Mutational analysis of a minibinder against a DUF302 domain-containing protein

The target is a DUF302 domain-containing protein from Aliivibrio.

Target sequence: MSQTNLNESTRDIQLIISSIAGMTLDAPPSLIITFNIYSNTSGISVVVWEDTVGGKTLLHKSVYLNWKNALEDAVELESKLAELIIEARDDAEVAA

Starting binder sequence: GNIIKTISKRGNIPSITVDVEIDEYEEPIIVVGASSLESLKEKLLKLLKLVFKYLKSKLTKEEILEFIKSVEENFGVEIDINKKIVYIN

Computed backbone of the complex, before any changes:
């Protein structure tokens, strides 16, 4: 395994974490989002709920950053969160 | 030891907290605030850079105290580790 690939994955994971954190702060009010970063387990988790009466959990996912598939899993997590945010924004536009 | 950073959004209310576990207890809880979302995002990015240096499976007490000192230096604040809640505005 090359040193370049390992260093590149670490930077890419940190960028993805920063992106998820930013999306969490920018999320539409129809969603409740909690993003946790755990140093002890080198893990992250994202939980998303509908912020409505009878609302449901839309996403509950954890990624362990020291696992060999961490980058792929983090990319997938970022993509799912972005999709939920885009869908929520689109729903708000239609309802308006 | 452990460092747990929580970023959350509920309605129009964003929240950033950092729970620091020294030994077996979570103390202090650092609550990060700002006068605007843009300022809060700037603080978030600064704080993430500090947290990234400590993403490993076991943190020593020394490393946790180093993290706290880095937060003090980067935010220009003094953190009393004996308090339960500390606010950074």
């Amino acid at each position: 395994m090359s040193q370049t690939n390992l260093n590149e994955s670490t930077r890419d994971i940190q960028l993805i974490i920063s992106s998820i954190a930013g999306m969490t702060l920018d999320a539409p009010p129809s969603l409740i989002i909690t993003f946790n970063i755990y140093s002890n387990t080198s893990g992250i988790s994202v939980v998303v709920w509908e912020d409505t009466v009878g609302g449901k959990t839309l996403l509950h996912k954890s990624v362990y950053l020291n696992w060999k598939n961490a980058l792929e899993d983090a990319v997938e997590l970022e993509s799912k969160l972005a999709e939920l945010i885009i869908e929520a924004r689109d729903d708000a536009e239609v309802a308006a | 030891g452990n460092i747990i950073k929580t970023i959350s959004k509920r309605g129009n209310i964003p929240s950033i907290t950092v729970d620091v576990e020294i030994d077996e207890y979570e103390e202090p809880i650092i609550v990060v605030g700002a006068s605007s979302l843009e300022s809060l995002k700037e603080k978030l990015l600064k704080l993430l850079k500090l947290v990234f240096k400590y993403l490993k499976s076991k943190l020593t007490k020394e490393e946790i105290l180093e993290f706290i000192k880095s937060v003090e230096e980067n935010f220009g604040v003094e953190i009393d580790i004996n308090k339960k809640i500390v606010y950074i505005n």

All structures and outcomes here are computed, so each verdict reflects a predicted interface and not a measured affinity.

Round 1. The starting binder, the first template, receives R to F at position 10, L to N at position 44 and Y to T at position 54. The variant ranks far worse. In the template, strand residue R10 rests on target I32, helix residue L44 covers target A21 and L25, and Y54 grazes target S39. The model cannot place the variant reliably, so its contacts are unknown. A short polar side chain may suit the nonpolar patch under position 44 poorly, but no mutation is isolated.

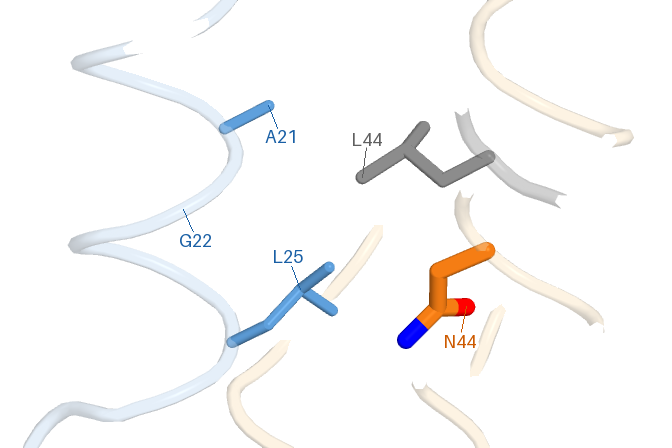
L to N at position 44 near target A21, G22 and L25, with the old side chain gray, the new one orange and target residues blue. These views use one predicted model apiece and draw its polar contacts as dashes; the text goes by what most predictions agree on, which may be fewer bonds.

Round 2. P to I at position 28 and K to N at position 56 have a positive predicted effect. Position 28, in the binder's third strand, has no stable target contact in either form. In the loop, K56 only brushes target S39, N40 and S42, whereas N56 forms a main-chain hydrogen bond with the S39 backbone. Binder N2 loses its own bond to that backbone. A better seated loop may explain the gain, although an indirect contribution from I28 is possible. This variant becomes the template.

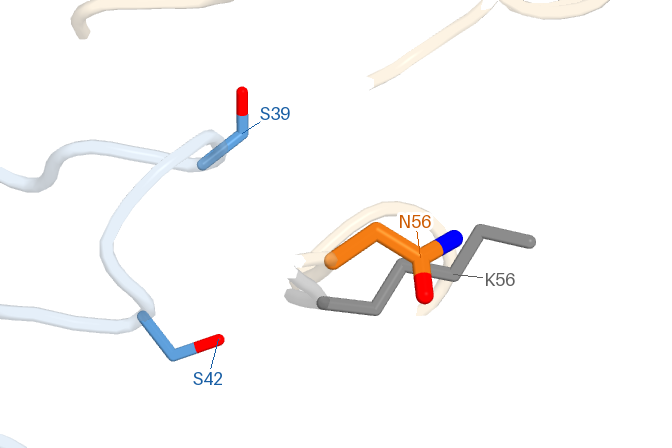
K to N at position 56, beside target S39 and S42.

Round 3. L to D at position 45 with N to S at position 56 is predicted to be neutral. The helix gives up only a marginal contact between L45 and target S18. S56 loses the backbone pairing with target S39 but bonds through its backbone to target S42, which may compensate. The template stays.

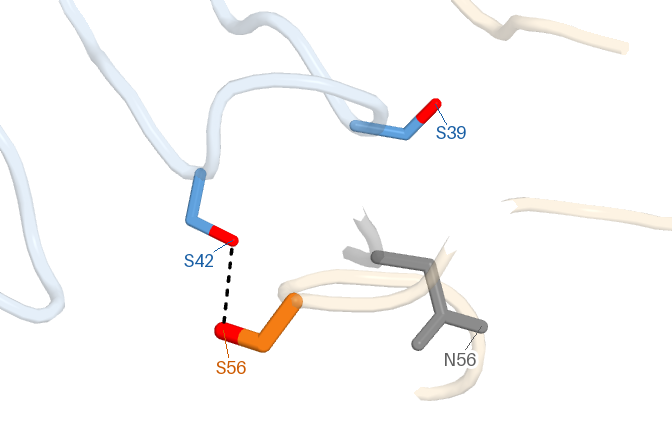
N to S at position 56, with target S39 and S42.

Round 4. With K to L at position 5, T to I at position 6 and F to W at position 52, the binder ranks far better. In the first strand, L5 retains the backbone pairing and packing with target I37, a natural partner for a nonpolar side chain. I6 packs against target N36, where threonine made a hydrogen bond. On the helix, F52 reaches target Q14 and I17, and the larger tryptophan adds T10, I13 and L65. This round cannot apportion the gain, and all three mutations enter the template.

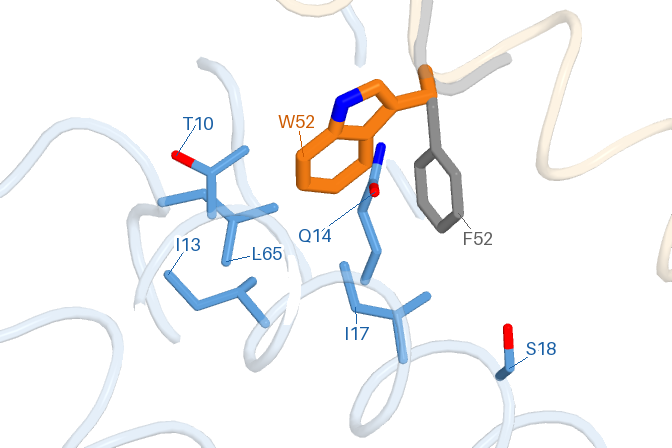
F to W at position 52, among target T10, I13, Q14, I17 and L65.

Round 5. L to D at position 45, W to F at position 52 and Y to K at position 54 leave the ranking about the same. The smaller ring gives up target T10, I13 and L65 but holds Q14 and I17. D45 makes no lasting contact, and K54, like tyrosine, only skims target S39. The extra reach of tryptophan therefore appears dispensable, though the template keeps it.

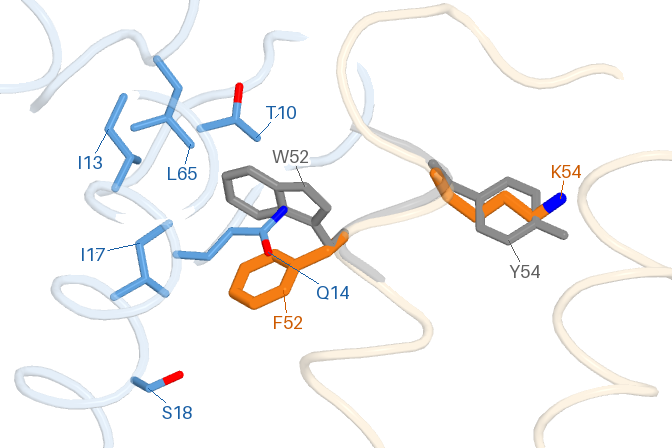
W to F at position 52 and Y to K at position 54, with target I13, Q14, I17 and L65.

Round 6. The combination of I to M at position 7 and N to L at position 56 is predicted to be deleterious. M7 keeps its backbone pairing and packing with target F35, but shifts from target T24 and L25 to A21 and I37. L56 still pairs with target S39 but lacks the backbone bond to target S42 that N56 makes in the current template. Either the altered strand packing or the lost loop bond could be responsible, and neither mutation is kept.

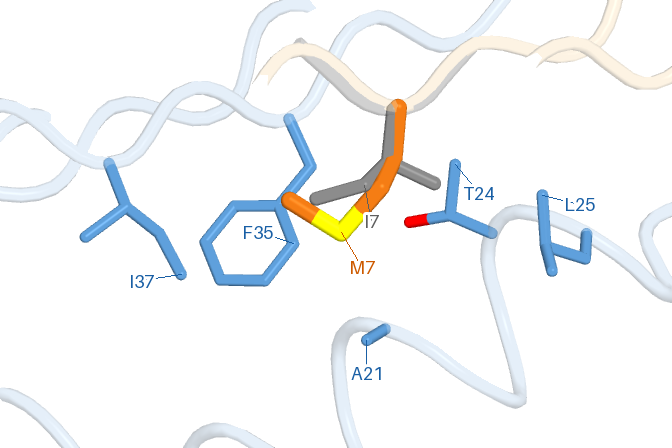
I to M at position 7, amid target A21, T24, L25, F35 and I37.

Round 7. K to R at position 9 and W to F at position 52 have no clear predicted effect. In the strand, R9 preserves the pairing with target I33, the packing on A27 and the hydrogen bond to the L25 backbone, losing the one to the A27 backbone. F52 again contacts only target Q14 and I17. Another long, basic side chain seems an adequate substitute for lysine, and the template is unchanged.

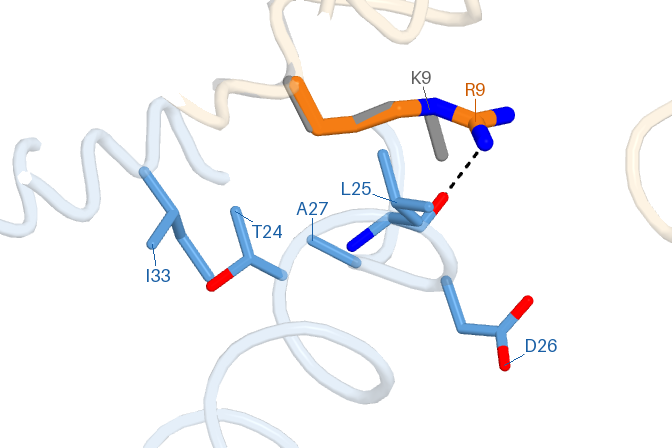
K to R at position 9, near target L25, A27 and I33.

Round 8. A variant with I to L at position 3 and S to R at position 8 ranks level with the template and does not replace it. Position 3 bonds to target S39 through its backbone, which leucine does just as isoleucine did. R8 lies against target T34, as serine did. Both strand positions appear to accept a new side chain without disturbing the pairing.

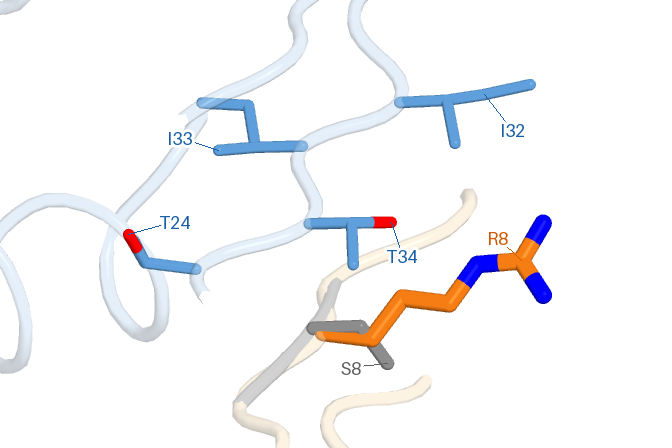
S to R at position 8, alongside target I32, I33 and T34.

Round 9. W to F at position 52, now with Y to R at position 54, is predicted to be neutral. The ring's footprint shrinks to target Q14 and I17, and R54 remains at the fringe of target S39. This supports the inference that phenylalanine suffices at position 52 and that position 54 contributes little. The template stands.

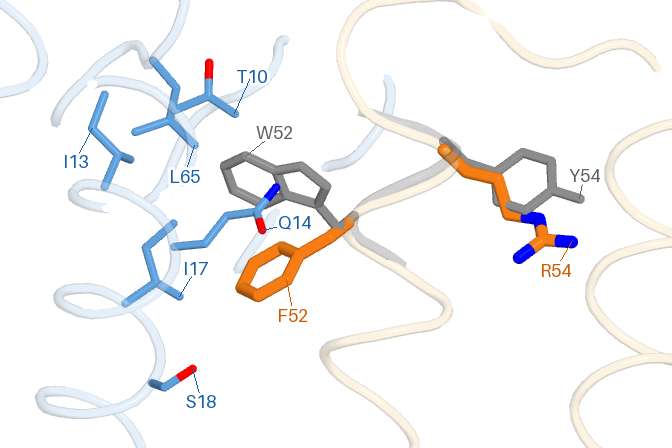
W to F at position 52 and Y to R at position 54, with target T10, Q14, I17 and L65.

Round 10. For S to T at position 8, K to Y at position 9 and W to H at position 52, the predicted effect is strongly negative. T8 has only a glancing contact with target T34. Y9 spreads over target T24, A27, P28 and P29 but loses the hydrogen bond to the L25 backbone. H52 packs on and hydrogen-bonds to target Q14, leaving T10, I13, I17 and L65, while binder N56 loses its bond to target S42. Uncovering target I17, which phenylalanine still reaches, and removing the lysine are both plausible causes. The variant is dropped.

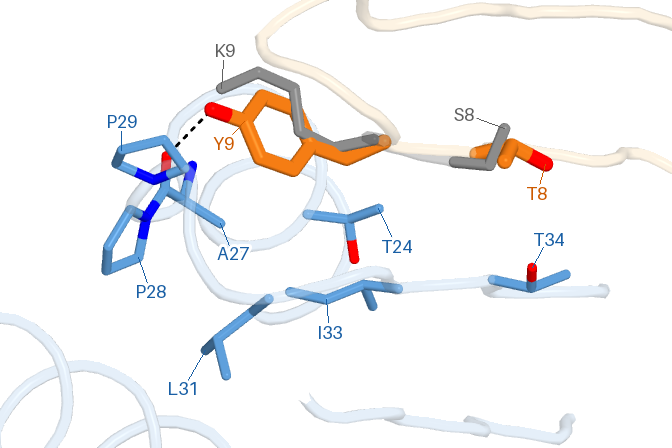
K to Y at position 9 and S to T at position 8, with target T24, A27, P28, P29 and T34.

Round 11. N to D at position 12 and W to M at position 52 make the design about as likely to bind, by the model. Loop position 12 stays on the margin of target P29. M52 retains only target I17, and binder L55 gains packing on target S42. An aromatic ring thus seems unnecessary at position 52 if a nonpolar side chain covers target I17. The template is retained.

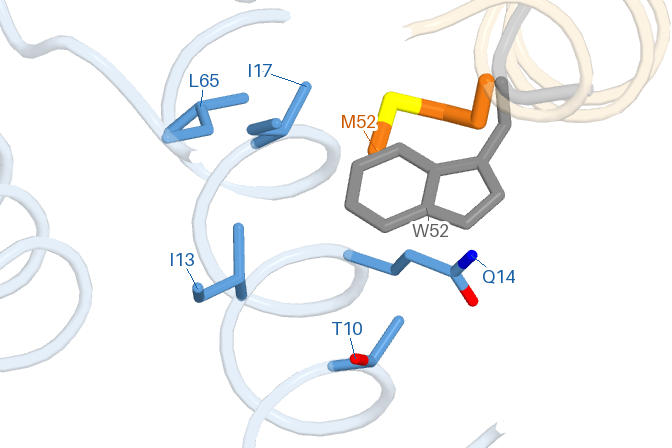
W to M at position 52, facing target T10, I13, Q14, I17 and L65.

Round 12. I to F at position 7, R to G at position 10 and L to E at position 55 are together predicted to be strongly deleterious. F7 keeps the contacts of isoleucine and adds target A21, but binder K9 and I16 lose their contacts with target L25. G10 has no side chain to lay on target I32, and E55 in the loop loses the packing on target S39. Crowding by the ring, a more flexible strand or a loosened loop could each contribute. None is carried forward.

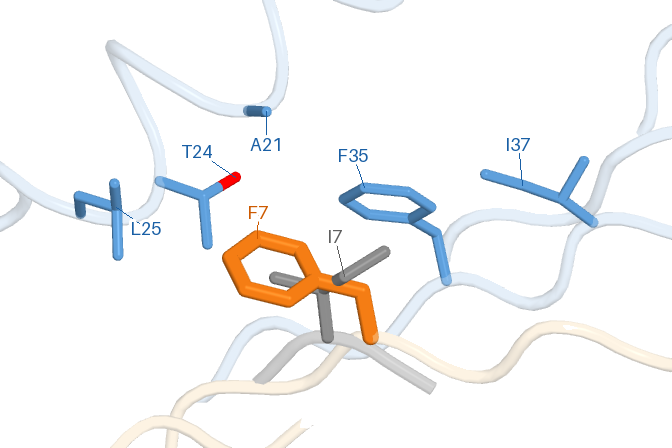
I to F at position 7, among target A21, T24, L25 and F35.

Round 13. The ranking hardly moves with E to I at position 38 and N to D at position 56. Helix position 38 has no persistent target contact before or after. D56 reproduces the bonds of asparagine to target S39 and S42, probably because it is similar in shape and these bonds use the binder's backbone. The template remains in place.

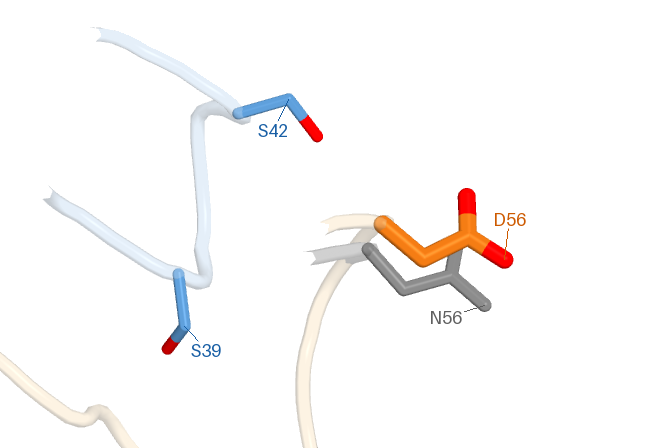
N to D at position 56, next to target S39 and S42.

Round 14. I to Y at position 7, R to H at position 10 and L to K at position 44 have a neutral predicted effect. Y7 holds target L25 and F35 and exchanges T24 for A21, while H10 still covers target I32. K44 keeps the packing on target A21 and L25 and adds hydrogen bonds to S18. Its long aliphatic stem presumably stands in for leucine while its amine finds a polar partner. The template does not change.

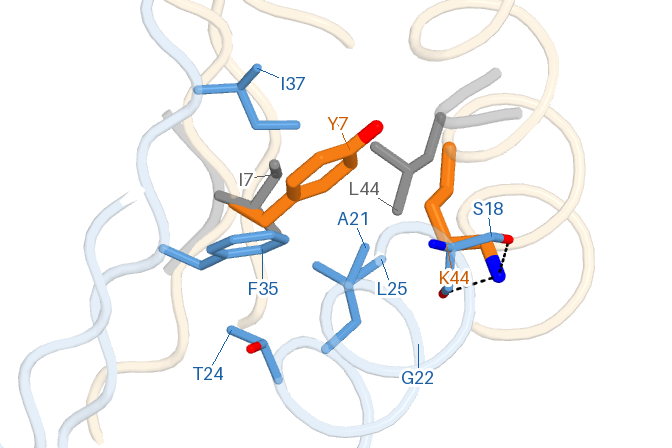
I to Y at position 7 and L to K at position 44, with target S18, A21, L25 and F35.

Round 15. After L to A at position 5, I to V at position 7 and L to K at position 55, the design is much less likely to bind, by the model. A5 and V7 still pair with and pack on target I37 and F35, respectively, but their neighbours I6 and S8 lose packing on target N36 and T34. K55 merely brushes target S39, where leucine packed. Smaller side chains may seat the strand less snugly, and a charge may disfavor the loop contact, but these effects are not separated. The variant is discarded.

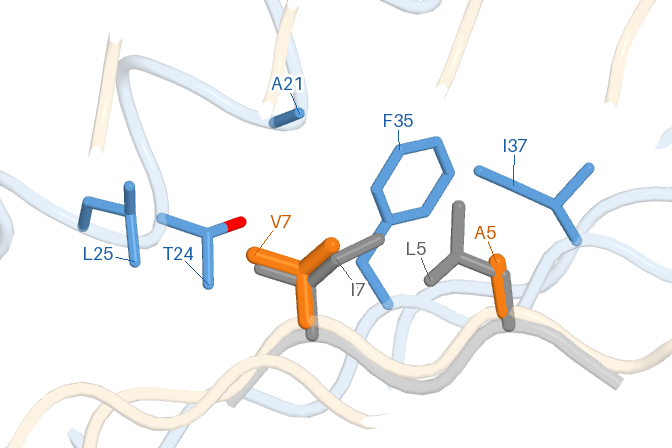
I to V at position 7 and L to A at position 5, near target L25, F35 and I37.

Round 16. I to R at position 6, S to Y at position 8 and S to L at position 15 rank on a par with the template, which is kept. R6 still lies on target N36, Y8 moves from target T34 to I32, and second-strand position 15 loses a faint contact with target L25. The contacts of binder I7 and K9 rearrange around target L25 without evident cost. Positions 6 and 8 appear to have room for large side chains.

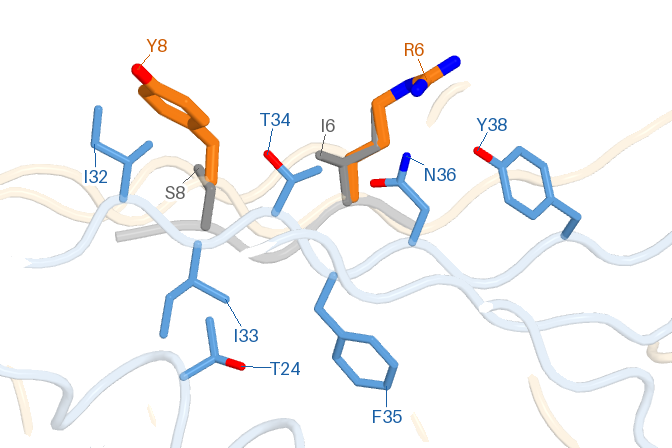
S to Y at position 8 and I to R at position 6, along target I32, T34 and N36.

Round 17. The variant carrying K to Y at position 41, L to D at position 44 and L to K at position 55 ranks worse. On the helix, Y41 trades the salt bridge with target D26 for packing on G22 and L25. D44 keeps target L25 but loses A21, and K55 again fails to pack on target S39. The missing ion pair, a carboxylate against nonpolar surface and the weaker loop contact are all candidate causes. The mutations are not adopted.

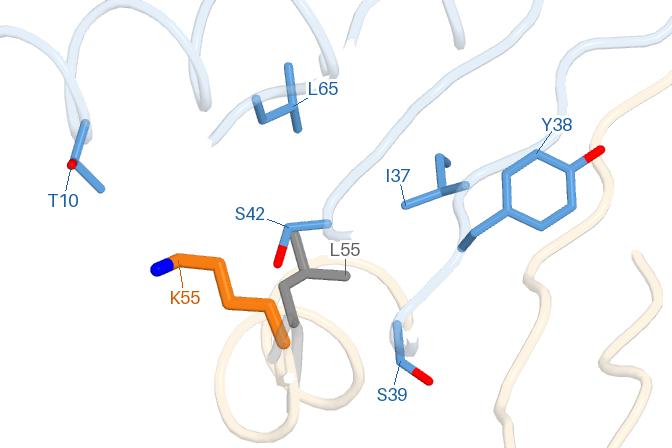
L to K at position 55, near target T10, S39 and S42.

Round 18. S to K at position 8 with L to D at position 45 is predicted to be neutral. K8 maintains the packing on target T34, and D45 loses only the slight contact with target S18. Binder K9 shifts its packing from target A27 to T24. Both mutated positions again look permissive, and the template is unchanged.

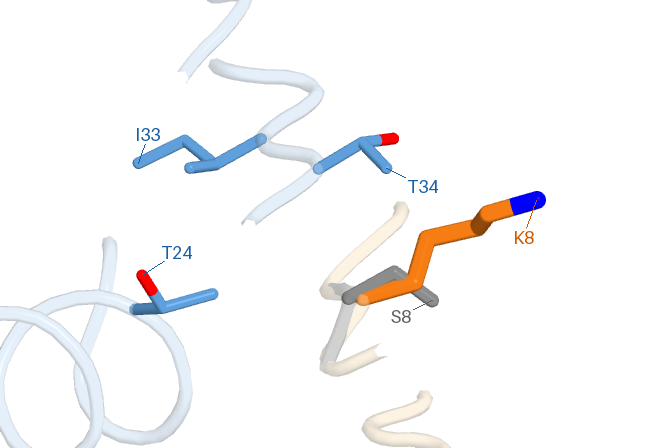
S to K at position 8, with target T24, I33 and T34.

The best design is the template from round 4, which carries I28 and N56 from round 2 together with L5, I6 and W52. It ranks far better than the starting binder, and its interface is predicted with confidence.

Final binder sequence: GNIILIISKRGNIPSITVDVEIDEYEEIIIVVGASSLESLKEKLLKLLKLVWKYLNSKLTKEEILEFIKSVEENFGVEIDINKKIVYIN

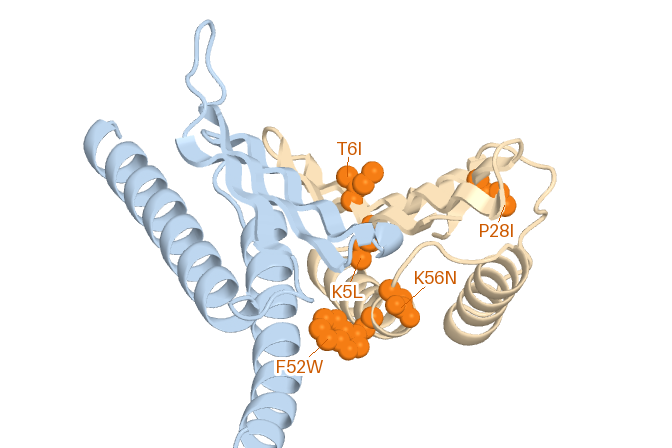
The final complex, with the target pale blue, the binder pale orange and side chains that differ from the start as orange spheres.

The predictions favor a binder whose first strand pairs with the target backbone, joining positions 3, 5, 7 and 9 to target S39, I37, F35 and I33. Side-chain preferences are inferred, since every variant combines mutations. Leucine is favored at position 5, against target I37. Isoleucine suits position 7, between target L25 and F35, where tyrosine is tolerated but methionine, phenylalanine and valine occur only in poorer variants. Position 9 favors lysine or arginine reaching the backbone of target L25, and position 10 arginine or histidine over target I32. Positions 6 and 8 accept varied side chains.

On the binder's helix, the model favors a nonpolar residue at position 52 covering target I17, with tryptophan, phenylalanine and methionine about equivalent. Position 44 suits leucine or lysine spanning target A21 and L25, and K41 complements target D26. In the following loop, leucine is favored at position 55, and asparagine, aspartate or serine at position 56, beside target S39 and S42. Peripheral positions such as 38, 45 and 54 appear to matter little.

The predictions argue against a charge at position 55, a short polar residue at 44 and histidine at 52. They also suggest caution with alanine at position 5, tyrosine at 9 or 41, glycine or phenylalanine at 10 and leucine at 56.